# Editing a minibinder against a mycobacterial HTH iclR-type protein

The target is an HTH iclR-type domain-containing protein from Mycobacteriaceae.

Target sequence: MLSVKAFRGGSHPLSHFRHENGMTQAPIDSPVSAAPGSQTLARGLQALQLVAEAKGGLTIQHVADHIGVHRTIAYRLLSTLASYRLVAKAEDGRFRAAAGLAALGASFDNN

Starting binder sequence: SSDDDDDDAVMVYEIVRAIIEQIKSNGLTVSPEVKRTFLDTARMLRRRAGDKLGDENVRELIRLAESL

Structure prediction before any mutation:
Amino acid sequence: MLSVKAFRGGSHPLSHFRHENGMTQAPIDSPVSAAPGSQTLARGLQALQLVAEAKGGLTIQHVADHIGVHRTIAYRLLSTLASYRLVAKAEDGRFRAAAGLAALGASFDNN
Amino acid sequence: SSDDDDDDAVMVYEIVRAIIEQIKSNGLTVSPEVKRTFLDTARMLRRRAGDKLGDENVRELIRLAESL
Repeated sequence: MLSVKAFRGGSHPLSHFRHENGMTQAPIDSPVSAAPGSQTLARGLQALQLVAEAKGGLTIQHVADHIGVHRTIAYRLLSTLASYRLVAKAEDGRFRAAAGLAALGASFDNN
Repeated sequence: SSDDDDDDAVMVYEIVRAIIEQIKSNGLTVSPEVKRTFLDTARMLRRRAGDKLGDENVRELIRLAESL
């Protein structure tokens, strides 16, 4: 049962990649985050959360539209998550969270 | 294959670490399937990108996943 706070609150630190720890502003809307991992981390977390919360999974285009990125970026995020077995691509082209992670996504709604 | 693969591994490492820390900080209990998923992913991160991520970081991630 994963808390929604992990993904909604600023307490989920993009700053935890050692480099960011010393600087510590949550990257907000600034142009910002020159640190190479922080934008990618935020997008990857969004993609995983969206897929985990969606009954039946999401297409690449659904993820791209929700995150506000080009389809090519969403494809890369989802393929990377799949290569690490955090999501799985179904026969209909939708991505679903790995078993058990979908249940964590459903728990987000109860908090 | 490239620096992009290393950046991908860093992203996955940060995602998994952040989720496990949130689970633990909220006192949540997870199913054996969730624990296995995170252990498997942490072990893949060690195998694929342990040099980039650093041995200490990967060992700690595996320890965190084992403690679920």

All structures and binding outcomes described here were predicted by computer, and none was measured in an experiment.

## Gln22→Arg

The first variant carried Gln22→Arg in the binder's first helix, and its predicted binding was stronger than that of the starting design. Glutamine had rested against target Leu2, whereas arginine lay against target Phe108 as the binder settled into a different position. Arginine's long, flat-tipped side chain can pair well with an aromatic ring, though the repositioning may also have contributed. This variant became the template, the design on which further edits were made.

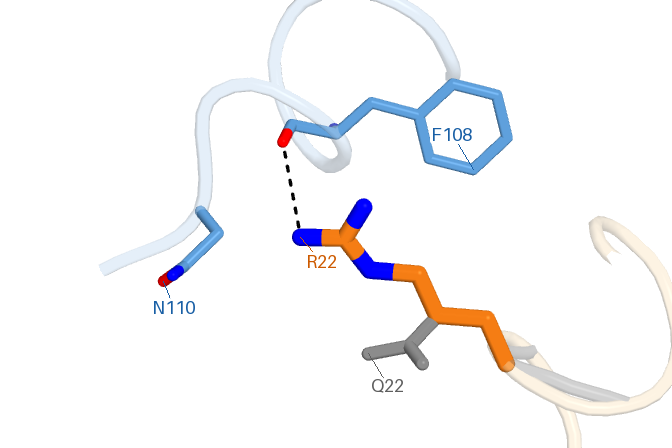
Gln22→Arg near target Phe108 and Asn110, with the old binder laid onto the new pose, the old side chain gray, the new one orange and target residues blue. The close-ups each come from a single predicted structure, whose polar contacts are dashed; the text counts only contacts that most of the models share.

## Asp8→Thr, Glu14→Trp and Val30→Met

Together, Asp8→Thr, Glu14→Trp and Val30→Met lowered predicted affinity and were not kept. In the first helix, Asp8 had formed a salt bridge with target Arg76 and a hydrogen bond to target Thr80; threonine lost both. Trp14 stayed on target Leu41 and reached target Val32 and Ser33, while Met30, in the binder's loop, pressed more fully against target Leu104. The lost polar bonds may have outweighed the added packing, but the binder also moved.

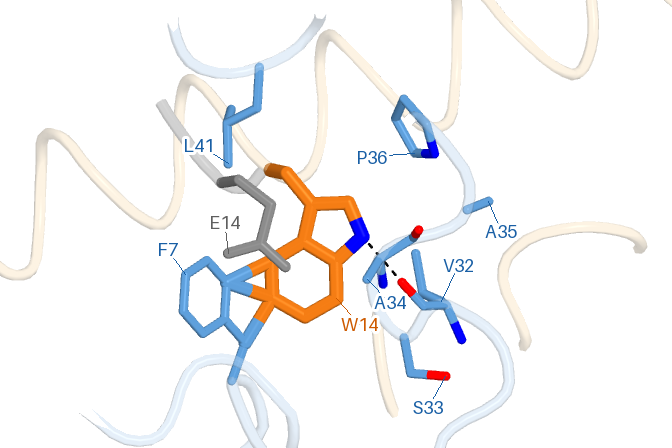
Glu14→Trp with target Phe7, Val32 to Pro36, and Leu41.

## Phe38→Met and Leu45→Met

Predicted binding was weaker with Phe38→Met and Leu45→Met, both in the second helix. Phe38 had spanned target Leu86, Leu101 and Leu104, but methionine retained only Leu101. Met45 lay against target Tyr84 as leucine had. Flexible methionines may have defined this hydrophobic face less well, although the binder shifted and neither edit was tested alone. The template stayed as it was.

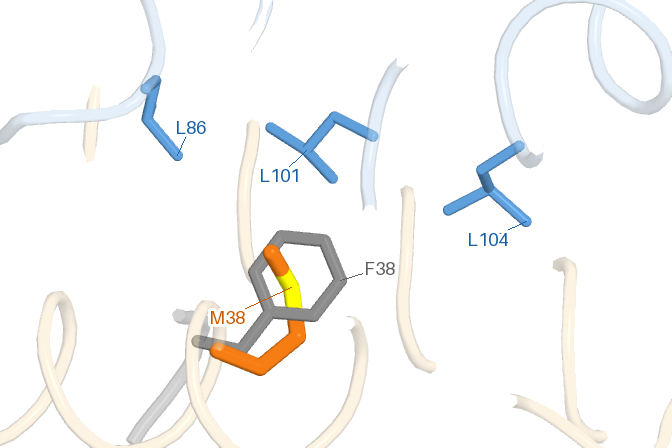
Phe38→Met among target Leu86, Leu101 and Leu104.

## Asp7→Glu and Leu28→Met

A variant combining Asp7→Glu and Leu28→Met had higher predicted affinity. Neither original residue had made lasting contact with the target. Glu7, in the first helix, now grazed the positively charged target Arg76, and Met28, in the loop, reached target Ser107. Extra reach at the edges of the interface plausibly helped, though the credit could not be divided. Both edits entered the template.

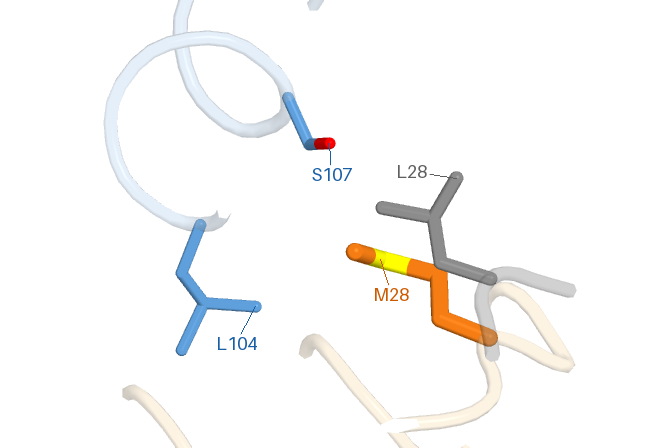
Leu28→Met beside target Leu104 and Ser107.

## Asp4→Glu, Asn26→Arg and Met44→Glu

Asp4→Glu, Asn26→Arg and Met44→Glu left predicted binding about the same. Glu4 preserved a backbone hydrogen bond to target Arg76 and added packing there. Arg26, at the end of the first helix, brushed target Ser107, Phe108 and Asp109, where asparagine had made no stable contact. Glu44 kept methionine's contact with target Tyr84 but lost target Arg85. Binder Thr37 also gained contacts with target Ala99 and Leu101, yet there was no net benefit and the edits were dropped.

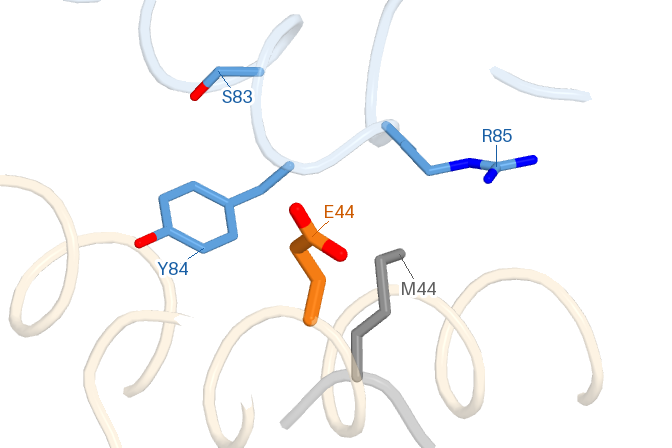
Met44→Glu next to target Ser83, Tyr84 and Arg85.

## Asn26→Arg

On its own, Asn26→Arg made no appreciable difference to predicted affinity. The longer side chain only skimmed target Phe108 and Asn111, and binder Thr41 lost its contact with target Leu86. Merely reaching the target's C-terminal end appeared insufficient, and the template kept asparagine.

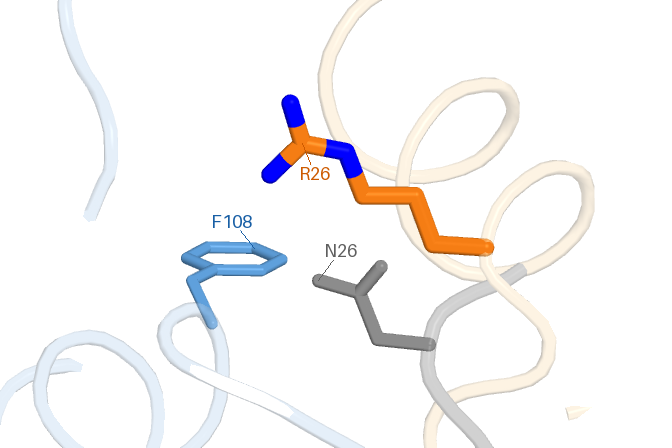
Asn26→Arg near target Phe108.

## Glu33→Ser

With Glu33→Ser, early in the second helix, predicted binding was essentially unchanged. Both side chains made only glancing contact with target Ala99 and Gly100. These loop residues offer no charged partner, which may explain why removing the acid mattered so little. The edit was not adopted.

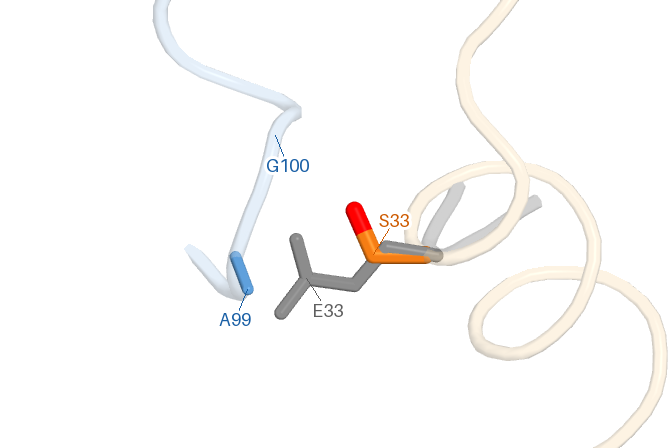
Glu33→Ser beside target Ala99 and Gly100.

## Val12→Leu

Val12→Leu, in the first helix, made predicted binding much weaker. Valine had sat against target Tyr84. Leucine touched both Tyr84 and target Thr80, but the binder was displaced. The likely reading is that valine's compact shape fitted closely, and that the added contact came at the expense of the overall fit. Valine stayed.

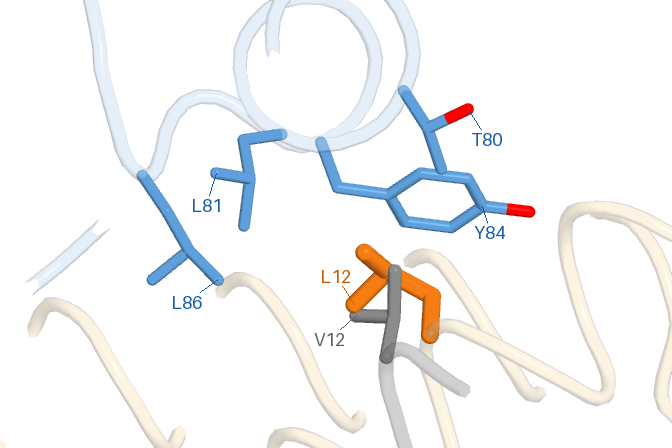
Val12→Leu with target Thr80, Leu81, Tyr84 and Leu86.

## Asp4→Ala

Predicted affinity held level after Asp4→Ala, near the binder's N-terminus. The hydrogen bond to target Arg76 survived, as it came from the binder's backbone and needed no acidic side chain. Elsewhere, binder Arg22 gained a hydrogen bond to the backbone of target Phe108, without evident benefit. The template was retained.

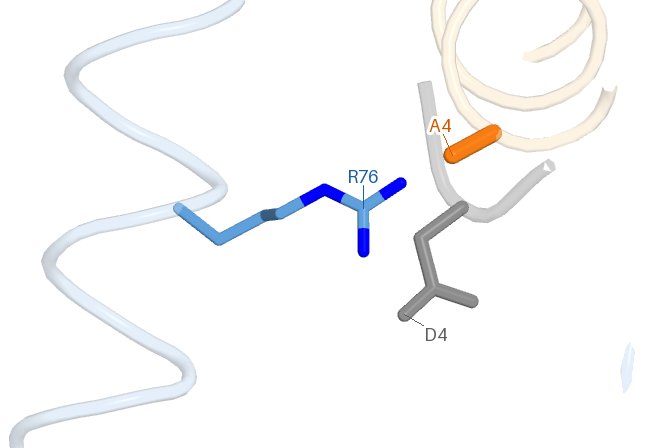
Asp4→Ala near target Arg76.

## Val12→Ala, Glu14→Arg and Ile15→Val

Three first-helix edits, Val12→Ala, Glu14→Arg and Ile15→Val, gave far lower predicted affinity and were discarded. Ala12 still met target Tyr84, with less surface to offer, and Arg14 lay against target Leu41 as glutamate had. Val15 kept target Gly44 and Leu45 but, unlike isoleucine, fell short of Leu41. Shrinking two neighboring hydrophobic residues probably left the interface underfilled, although the charge reversal could also have contributed.

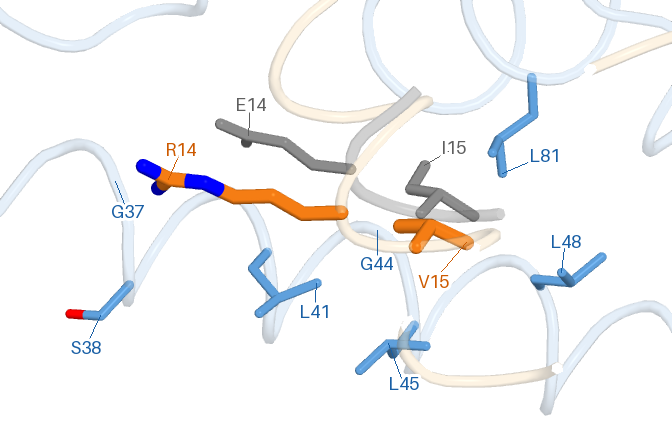
Ile15→Val and Glu14→Arg with target Gly37, Ser38, Leu41, Gly44, Leu45, Leu48 and Leu81.

## Arg22→Gln

The reversion Arg22→Gln produced about the same predicted binding as the template. Arginine's packing against target Phe108 gave way to light contact with Phe108 and target Ser3, while binder Asp4 gained a salt bridge to target Arg76. That bridge may have compensated, or arginine may have mattered less here than in the starting design. Arg22 remained in the template.

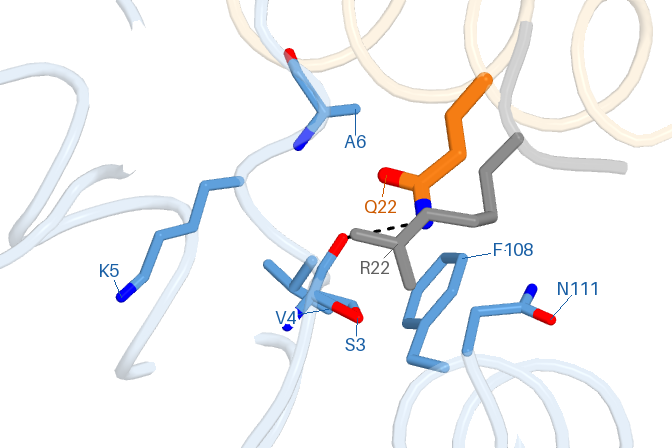
Arg22→Gln with target Ser3 to Ala6, Phe108 and Asn111.

## Asp3→Pro and Asn26→Arg

Pairing Asp3→Pro with Asn26→Arg left predicted affinity where it was. Binder position 3 had no lasting target contact as either residue. Arg26 this time leaned on target Asn110 without forming a hydrogen bond, and its changing partners suggested that it had no settled site. Neither edit was carried forward.

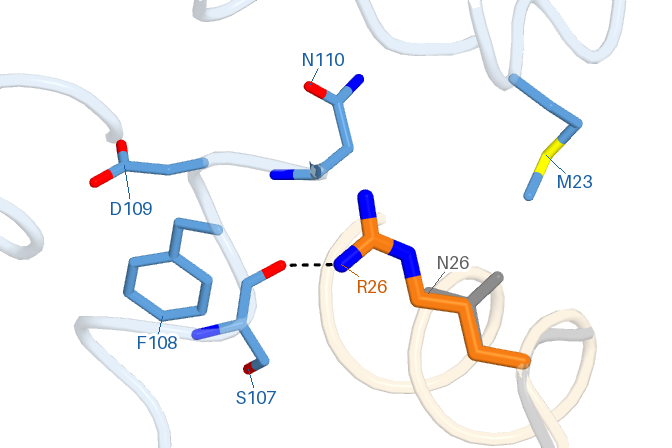
Asn26→Arg near target Met23 and Ser107 to Asn110, with the old binder laid onto the new pose.

## Asp4→Glu, Phe38→Leu and Met44→Glu

No clear change in predicted binding followed Asp4→Glu, Phe38→Leu and Met44→Glu. Leu38 lost phenylalanine's contacts with target Leu86, Leu101 and Leu104, and binder Ile15, Ile19 and Val34 also lost some packing. In return, Glu44 formed a salt bridge with target Arg85, Glu4 leaned on target Arg76, and binder Thr37 engaged target Ala99 and Leu101. Gains may have offset losses, so the ring at position 38 was not indispensable in this combination. The template did not change.

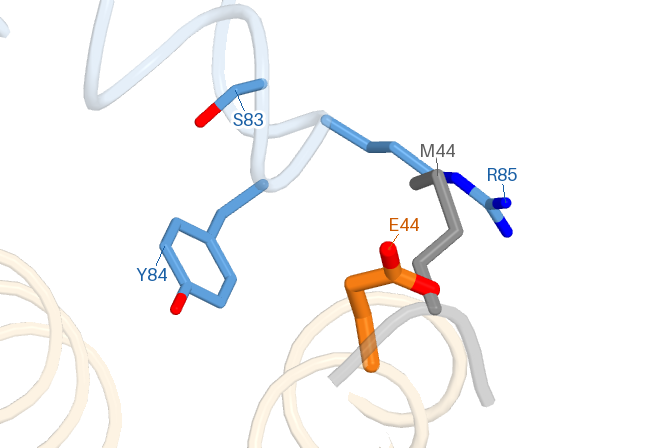
Met44→Glu with target Ser83, Tyr84 and Arg85.

## Ala9→Leu, Val16→Tyr and Arg22→Val

Predicted binding became much weaker with Ala9→Leu, Val16→Tyr and Arg22→Val, all in the first helix. Leu9 pressed on target Tyr84, which alanine had only grazed. Tyr16 kept valine's contact with target Leu86 and hydrogen-bonded to the Tyr84 backbone, while Val22 stayed on target Phe108. Despite further gains along that helix, binder Ile19, Val34 and Phe38 lost contact with target Leu45, Leu101 and Leu86, respectively. The added bulk may have pried neighboring surfaces apart. The variant was set aside.

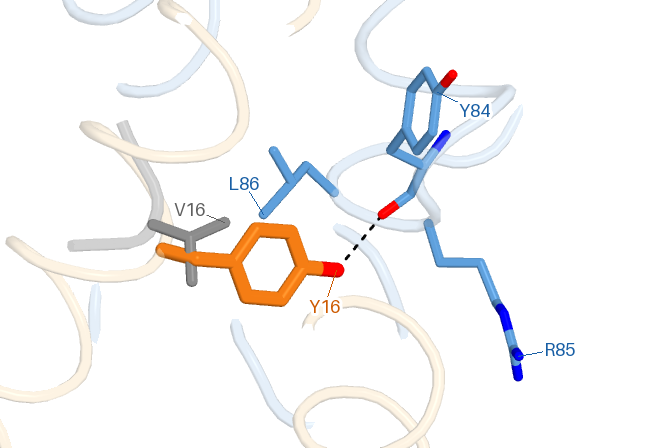
Val16→Tyr beside target Tyr84, Arg85 and Leu86.

## Ile15→Phe

The single edit Ile15→Phe sharply lowered predicted affinity. Isoleucine had nestled against target Leu41, Gly44 and Leu45; the ring exchanged Leu45 for target Leu81. Farther away, binder Asp4 lost its backbone hydrogen bond to target Arg76, and binder Thr41 lost target Leu86. This site seemed to require a particular shape, which hydrophobicity alone could not supply. Isoleucine was kept.

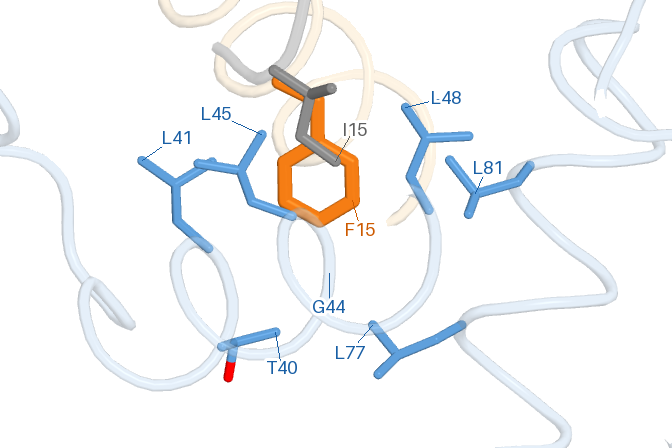
Ile15→Phe among target Thr40, Leu41, Gly44, Leu45, Leu48, Leu77 and Leu81.

## Ala18→Ile, Asn26→Arg and Val34→Ala

Ala18→Ile, Asn26→Arg and Val34→Ala together made predicted binding stronger. Ile18, in the first helix, reached target Leu41, which alanine had not. Arg26 now hydrogen-bonded to the backbones of target Ser107 and Asp109. Ala34, in the second helix, stayed against target Gly100 but gave up target Leu101.

Binder Arg22 and Thr37 gained hydrogen bonds to the backbones of target Phe108 and Ala99, and binder Val30 met target Leu104. Meanwhile, binder Ile15, Ile23 and Phe38 lost target Leu41, Leu104 and Leu86, respectively. The smaller residue at position 34 may have let the binder sit closer. Since Asn26→Arg alone had been neutral, the gain apparently needed at least one of its companions. All three edits joined the template.

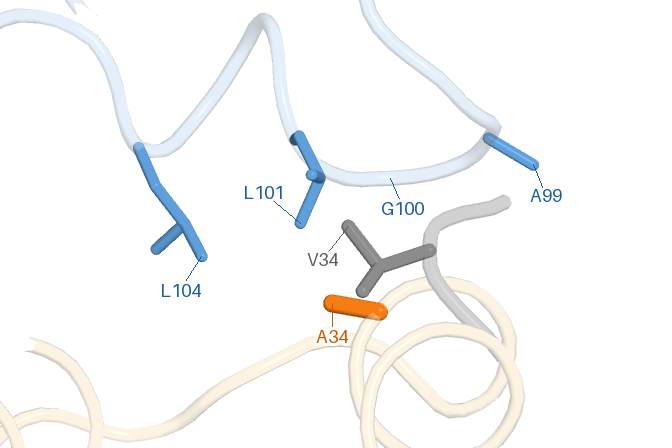
Val34→Ala with target Ala99, Gly100, Leu101 and Leu104.

## Ile15→Trp, Arg17→Tyr and Ala34→Pro

Predicted affinity was lower with Ile15→Trp, Arg17→Tyr and Ala34→Pro. Trp15 extended beyond target Gly44 and Leu45 to Leu41, Leu77, Thr80 and Leu81, and hydrogen-bonded to the Leu41 backbone. Pro34 added target Leu104, while position 17 stayed clear of the target. Binder Glu7 gained a salt bridge to target Arg76, and binder Ile18 reached Leu45. However, binder Asp8 lost its hydrogen bond to Thr80, and binder Met11 lost Leu77 and Thr80. Tryptophan may have crowded out these neighbors, though it was not tested alone. The template stood.

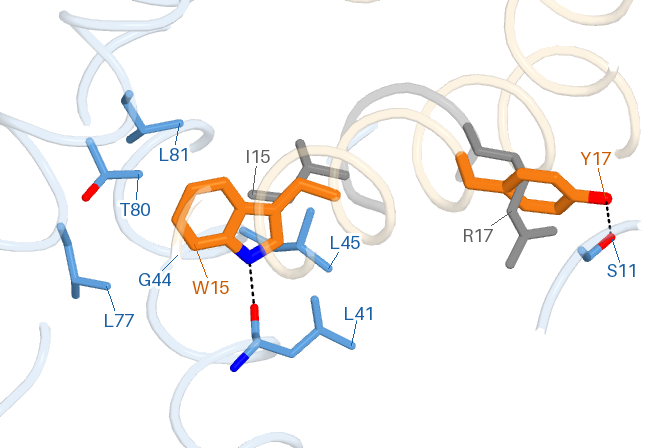
Ile15→Trp and Arg17→Tyr with target Ser11, Leu41, Gly44, Leu45, Leu77, Thr80 and Leu81.

## The resulting binder

The best design carried Asp7→Glu, Ala18→Ile, Gln22→Arg, Asn26→Arg, Leu28→Met and Val34→Ala. Its predicted binding was far stronger than that of the starting design, and its interface was modelled with confidence.

Final binder sequence: SSDDDDEDAVMVYEIVRIIIERIKSRGMTVSPEAKRTFLDTARMLRRRAGDKLGDENVRELIRLAESL

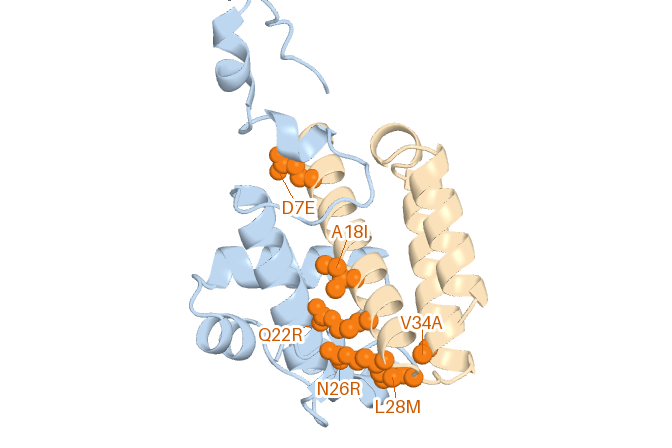
The whole final complex, with the target pale blue, the binder pale orange and side chains that differ from the start as orange spheres.

## What the predictions favored against this target

The predictions favored a closely fitted hydrophobic center on the binder's first helix. Val12 lay against target Tyr84, Ile15 against target Gly44 and Leu45, and Val16 against target Leu86, flanked by binder Met11, Ile18 and Ile19. Positions 12, 15 and 16 did best with these branched aliphatic side chains. At one end, the acidic binder Asp8 bonded to target Arg76 and Thr80.

On the second helix, binder Phe38 covered target Leu101 and Leu104, while Thr41, Met44, Leu45 and Arg48 gathered around target Tyr84. The hydroxyl-bearing Thr37 and Thr41, along with Arg48, bonded to the target's backbone. A small residue at binder position 34 suited target Gly100, at least in combination.

The improving variants all extended a side chain at the margins. Long hydrogen-bond donors at binder positions 22 and 26 reached target Ser107 to Asn110, supported by Met28, although their benefit depended on context.

The changes to avoid, by these predictions, were leucine at position 12, aromatic rings at position 15, and shrinking both positions at once. Combinations that removed the acid at position 8, put methionine at both 38 and 45, or added bulk at 9 and 16 also fared poorly. Added contacts often failed to raise predicted affinity when they disturbed the existing fit.